# Substitutions in an antibody Fv against a PqqD family protein

The target was a PqqD family protein from unclassified Acidobacteriota: MSAPAPVFWQKNPALAWREIDGETIIISPNDSVMHELNDTGSFLWKNIDGRKSAAELAELLVENYEVTPDIALSDTQALLEEMASRKLLVTVPATLGVSP

The starting Fv, with its heavy (HC) and light (LC) chains each numbered sequentially: VH: QVQLVQSGAEVKKPGASVKVSCKASGYTFDDYKINWMRQAPGQGLEWMGWIDPEDGETTYADKFQGRVTFTLDTSISTAYMELSRLRSDDTAVYYCAREDSPDDDPSLALKIWGQGTLVTVSS VL: DVVMTQSPLSLPVTLGQPASISCRSSQSGTWFSNSRTTHWYLQKPGQSPQLLIYLGRIRFSGVPDRFSGSGSGTDFTLKISRVEAEDVGVYYCMQNPQLPRTFGQGTKLEIK

All structures and binding outcomes here were computed, and none was measured.

1. Changing LC threonine 30 to arginine, in CDR-L1, was predicted to favor binding over the starting design. LC Thr30 had hydrogen-bonded to target Asn38 through its backbone. Arginine kept that bond and added a salt bridge to target Asp75, so the gain probably came from a long, positive side chain reaching an acid on the target's helix. This mutant became the baseline.

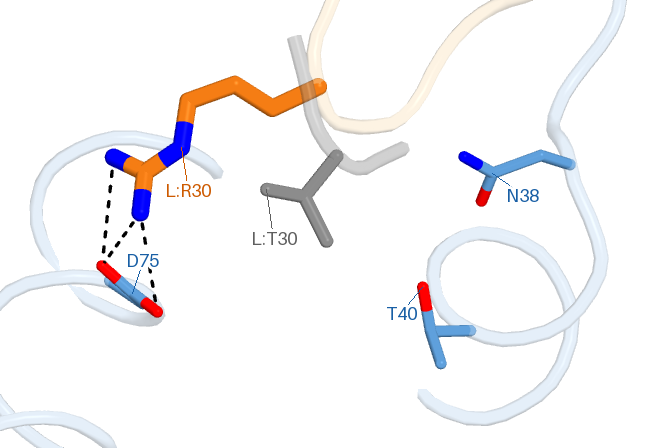
LC threonine 30 (gray) to arginine (orange), with target Asn38, Thr40 and Asp75 in blue. Here and below, any dashes link polar atoms that lie close in one sampled model; the discussion ignores those that don't recur across predictions.

2. With LC arginine 36 changed to valine, the Fv was predicted to be a far inferior binder. In CDR-L1, LC Arg36 had formed salt bridges with target Asp21 and Glu23 and lain against Ile20, Ile25 and Glu36. Valine has neither the charge nor the reach for that acidic patch. This was the likely cause, although the mutant could not be placed reliably on the target.

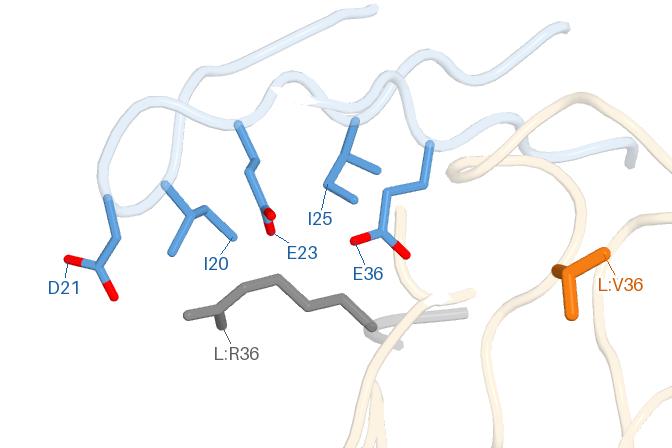
LC arginine 36 to valine, overlaid on the baseline pose, with target Ile20, Asp21, Glu23, Ile25 and Glu36.

3. As a variant of the baseline, LC leucine 55 to isoleucine was modelled as a much weaker binder. The leucine, in CDR-L2, had rested against target Met34, and the mutant gave no dependable complex. Moving the branch closer to the backbone may have spoiled a close fit, but that contact alone hardly explained so large a loss.

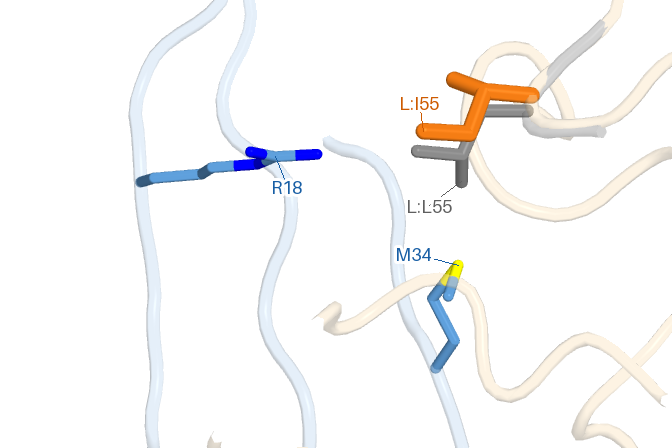
LC leucine 55 to isoleucine, overlaid on the baseline pose, with target Arg18 and Met34.

4. When HC glutamate 99 was changed to glutamine, in CDR-H3, the predicted affinity fell. Both residues hydrogen-bonded to target Ser32, but HC Lys33 lost its bond to the backbone of target Pro29. The glutamate's charge may have helped hold that lysine in position, a job a neutral amide would do less well.

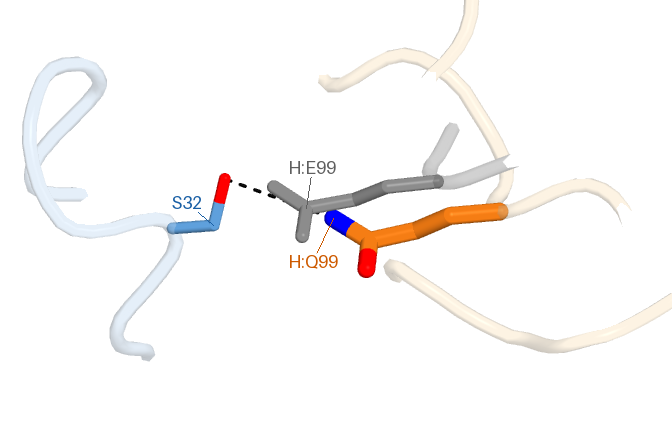
HC glutamate 99 to glutamine, with target Ser32.

5. For HC tryptophan 50 to asparagine together with LC serine 35 to lysine, the computed verdict was poorer binding. The CDR-H2 tryptophan had covered target Asp31 and Ser32, while the CDR-L1 serine had hydrogen-bonded to target Glu36. The mutant's placement was uncertain, and either losing the broad ring or replacing a compact hydrogen-bonding group could have been responsible.

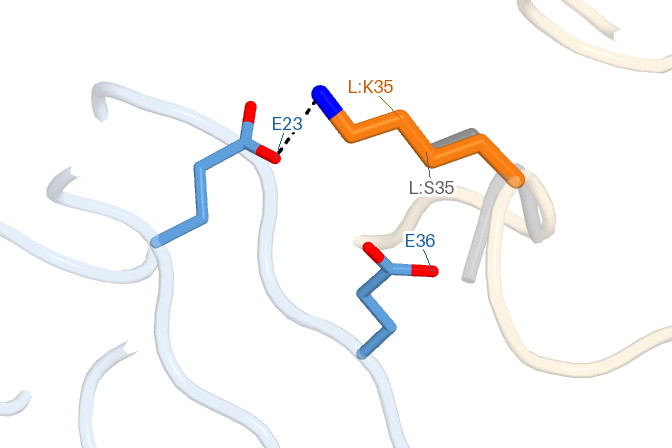
LC serine 35 to lysine, with target Glu23 and Glu36.

6. In the mutant combining LC phenylalanine 32 to asparagine and LC threonine 37 to histidine, predicted binding was far weaker than in the baseline. LC Phe32 had sat among target His35, Leu37, Glu82, Arg86 and Leu88, and LC Thr37 against target Met34 and Glu36. No convincing binding mode emerged. Lost aromatic packing and crowding by the histidine were both plausible, and could not be separated.

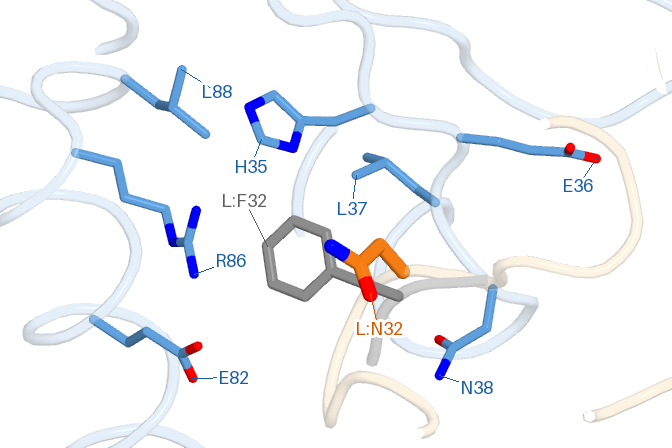
LC phenylalanine 32 to asparagine, with target His35, Leu37, Glu82, Arg86 and Leu88.

7. Changing LC phenylalanine 32 to histidine was predicted to disfavor binding. Of the phenylalanine's packing partners, histidine retained only target Arg86. The smaller, more polar ring apparently made a poor match for the hydrophobic surface offered by target Leu37 and Leu88.

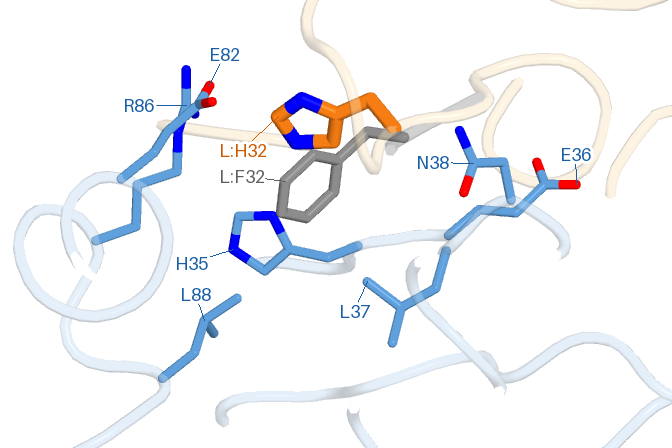
LC phenylalanine 32 to histidine, with target His35, Leu37, Glu82, Arg86 and Leu88.

8. With HC proline 106 changed to phenylalanine, the Fv was expected to be a superior binder. The CDR-H3 proline had touched target Arg18 and Ile27. Phenylalanine kept both and extended across target Ala16, Trp17 and Ile25, probably burying more of the nonpolar face of these strands. Elsewhere, LC Asn96 gained a main-chain hydrogen bond with target Met34. The substitution joined LC Arg30 in the baseline.

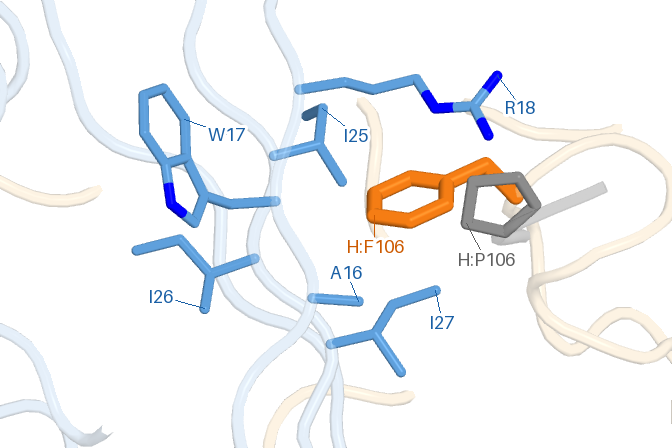
HC proline 106 to phenylalanine, with target Ala16, Trp17, Arg18, Ile25 and Ile27.

9. Relative to this baseline, HC phenylalanine 106 to leucine with LC tryptophan 31 to phenylalanine gave a weaker predicted binder. The leucine no longer reached target Ala16 or Ile25. LC Phe31 preserved the tryptophan's contacts with target Asn38, Thr40, Asp75, Ala78 and Leu79, and added Gly41. HC Asp105 gained a hydrogen bond to target Arg18, while LC Ser33 lost one to target Glu36. Reduced coverage of the strands was a reasonable explanation, but the smaller LC ring could also have contributed.

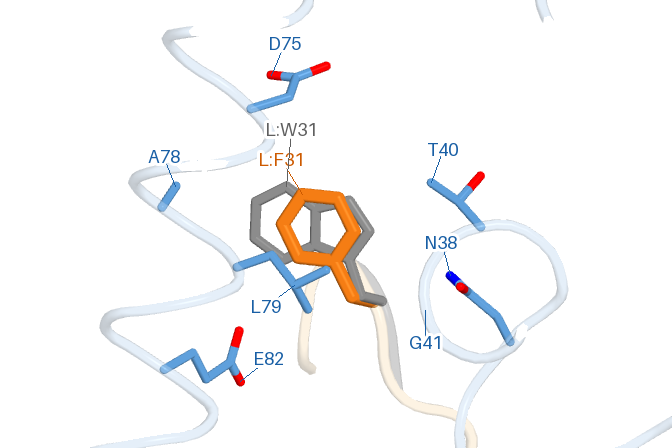
LC tryptophan 31 to phenylalanine, with target Asn38, Thr40, Gly41, Asp75, Ala78 and Leu79.

10. When LC threonine 37 was changed to phenylalanine, the computed affinity fell sharply. The ring kept the threonine's contacts with target Met34, His35 and Glu36 and even reached Ile25. However, target Met34 lost both its packing against LC Leu55 and its main-chain bond with LC Asn96. The extra bulk seemed to wedge these neighbors away from the target strand.

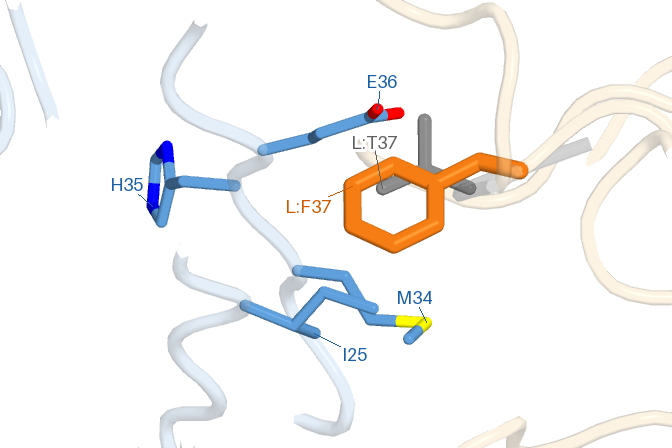
LC threonine 37 to phenylalanine, with target Ile25, Met34, His35 and Glu36.

11. The prediction for LC phenylalanine 32 to tyrosine plus LC asparagine 96 to arginine came down to poorer binding. Tyrosine stayed against target Leu37, Glu82 and Arg86 but lost His35 and Leu88. In CDR-L3, the arginine only grazed target Ser32 and Met34, and the main-chain bond to Met34 disappeared. Both sites gave up contacts, so neither substitution could be singled out.

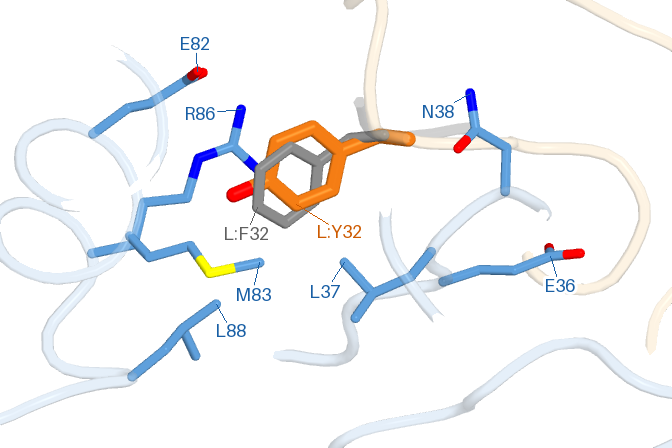
LC phenylalanine 32 to tyrosine, with target Leu37, Glu82, Arg86 and Leu88.

12. In the mutant carrying LC glycine 29 to serine and LC asparagine 96 to valine, modelled binding was stronger than in the baseline. The glycine had made no persistent contact, whereas serine hydrogen-bonded to target Glu82. Valine kept the main-chain bond with target Met34 and added packing against it, as suits a hydrophobic side chain beside methionine. LC Phe32 also reached target Met83 and LC Arg101 settled against target Ser32, though LC Ser33 lost a hydrogen bond to target Glu36. Both substitutions entered the baseline, their separate contributions unknown.

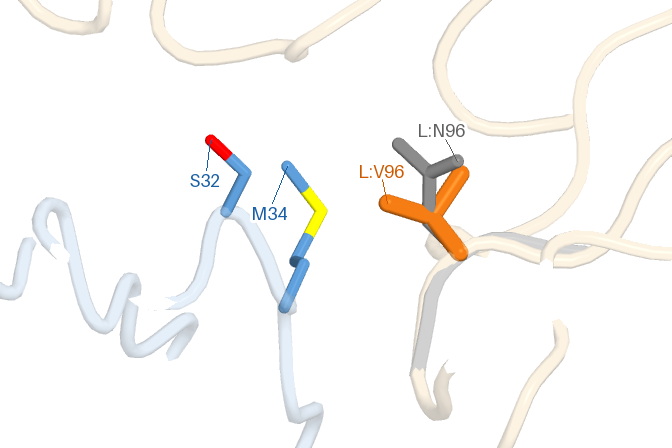
LC asparagine 96 to valine, with target Ser32 and Met34.

13. Changing LC arginine 36 to glycine was computed to disfavor binding. The backbone bond to target Glu36 survived, but the salt bridges to target Asp21, Glu23 and Glu36 went, along with the side-chain packing and the main-chain bond between LC Val96 and target Met34. LC Arg57 picked up target Asp21, evidently without making up the difference. As with valine, the loss suggested that this patch needed a long, positive side chain.

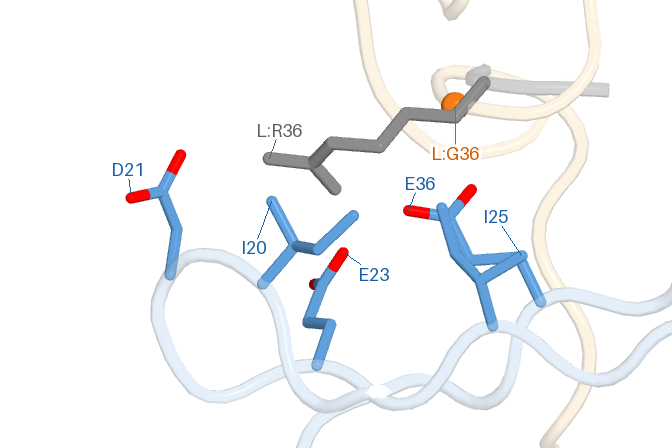
LC arginine 36 to glycine, with target Asp21, Glu23, Ile25 and Glu36.

14. With LC tryptophan 31 to tyrosine and LC threonine 37 to tryptophan installed, the Fv was predicted to be a much poorer binder. LC Trp31 had lain against the target's helices at Thr40, Asp75, Ala78 and Leu79, and LC Thr37 against its strand from Met34 to Glu36. The mutant had no trustworthy pose. Crowding at LC position 37 would agree with mutant 10, although the tyrosine may have added to the damage.

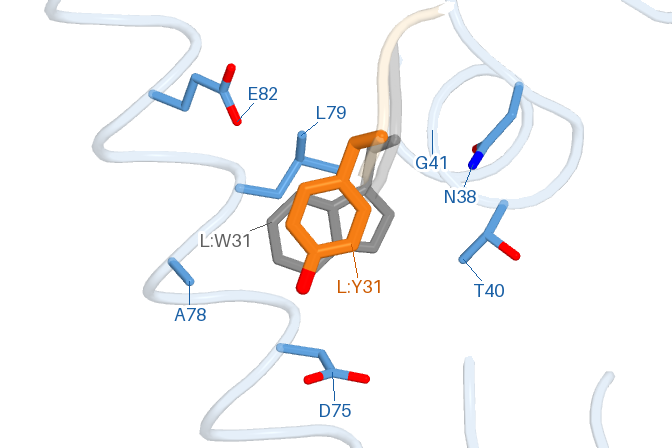
LC tryptophan 31 to tyrosine, with target Asn38, Thr40, Asp75, Ala78 and Leu79.

15. As a variant of the baseline, HC proline 102 to alanine with HC leucine 108 to tryptophan was a far weaker binder in the prediction. Alanine scarcely reached target Ile27, on which the proline had rested. Tryptophan met the same target residues as leucine: Ile27, Ser32, Val33 and Met34. Despite some gains elsewhere, HC Lys33 lost its hold on target Pro29 and Ser32. Either the larger ring or a loosened CDR-H3 might have displaced it.

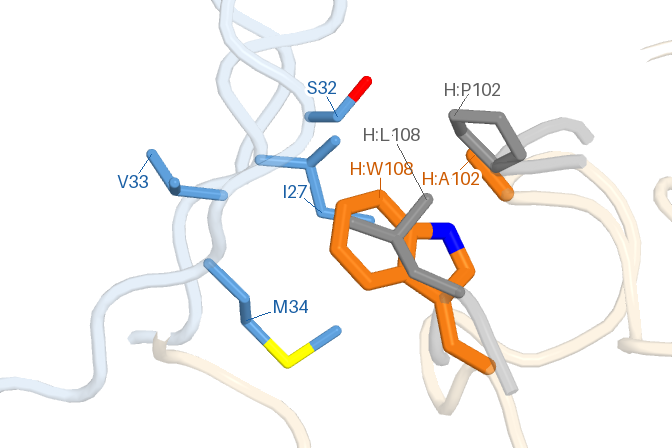
HC leucine 108 to tryptophan and HC proline 102 to alanine, with target Ile27, Ser32, Val33 and Met34.

16. When LC tryptophan 31 was changed to glutamine, the predicted affinity dropped. The main-chain bond with target Asn38 persisted, but the residue's packing shrank to target Leu79, which LC Phe32 now touched as well. A flexible amide presumably could not cover the helical surface as the indole had.

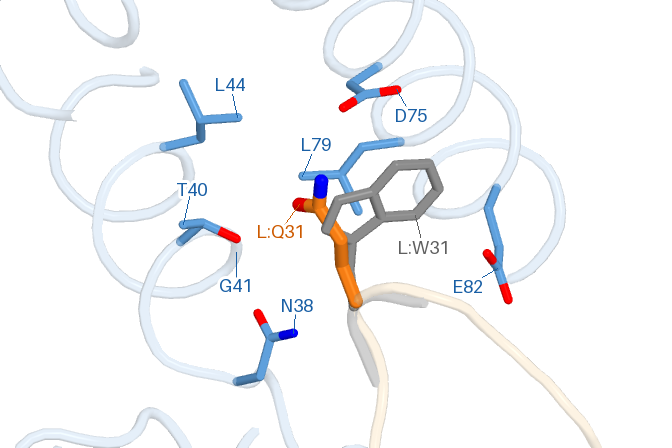
LC tryptophan 31 to glutamine, with target Asn38, Thr40, Asp75 and Leu79.

The best design overall was mutant 12, which carried HC proline 106 to phenylalanine, LC glycine 29 to serine, LC threonine 30 to arginine and LC asparagine 96 to valine. It was predicted to bind far better than the starting Fv, with a confidently modelled interface.

Its sequence: VH: QVQLVQSGAEVKKPGASVKVSCKASGYTFDDYKINWMRQAPGQGLEWMGWIDPEDGETTYADKFQGRVTFTLDTSISTAYMELSRLRSDDTAVYYCAREDSPDDDFSLALKIWGQGTLVTVSS VL: DVVMTQSPLSLPVTLGQPASISCRSSQSSRWFSNSRTTHWYLQKPGQSPQLLIYLGRIRFSGVPDRFSGSGSGTDFTLKISRVEAEDVGVYYCMQVPQLPRTFGQGTKLEIK

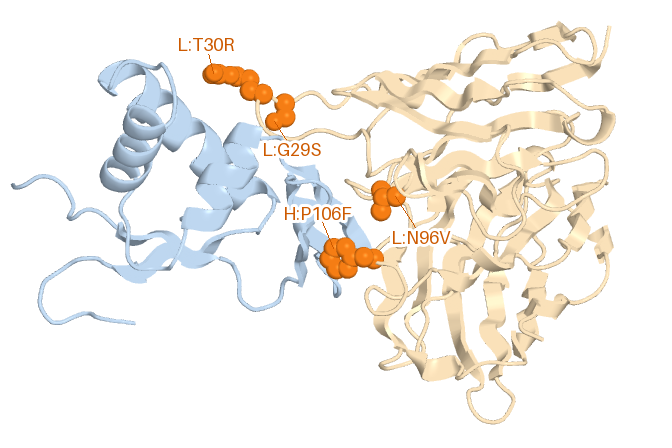
The final complex, with the target in pale blue, the Fv in pale orange and the side chains that differ from the start as orange spheres.

The predictions favored a binder whose CDR-L1 paired through its backbone with target Glu36 and Asn38, with LC Trp31 and LC Phe32 supplying large, nonpolar rings against the neighboring helices. The target's acids were best met by arginine at LC position 30, for Asp75, and at LC position 36, for Asp21, Glu23 and Glu36. A small hydrogen-bonding serine at LC position 29 and a hydrophobic valine at LC position 96 were favored as a pair. On the target's strands, the models preferred a broad aromatic ring at HC position 106, compact packing around target Met34 from LC Thr37, LC Leu55 and HC Leu108, and the charged HC Lys33 and HC Glu99 beside target Ser32.

The changes to avoid, by these predictions, were making the CDR-L1 rings smaller or more polar, removing the charge of LC Arg36 or HC Glu99, and adding bulk or altering branching beside target Met34 at LC positions 37 and 55.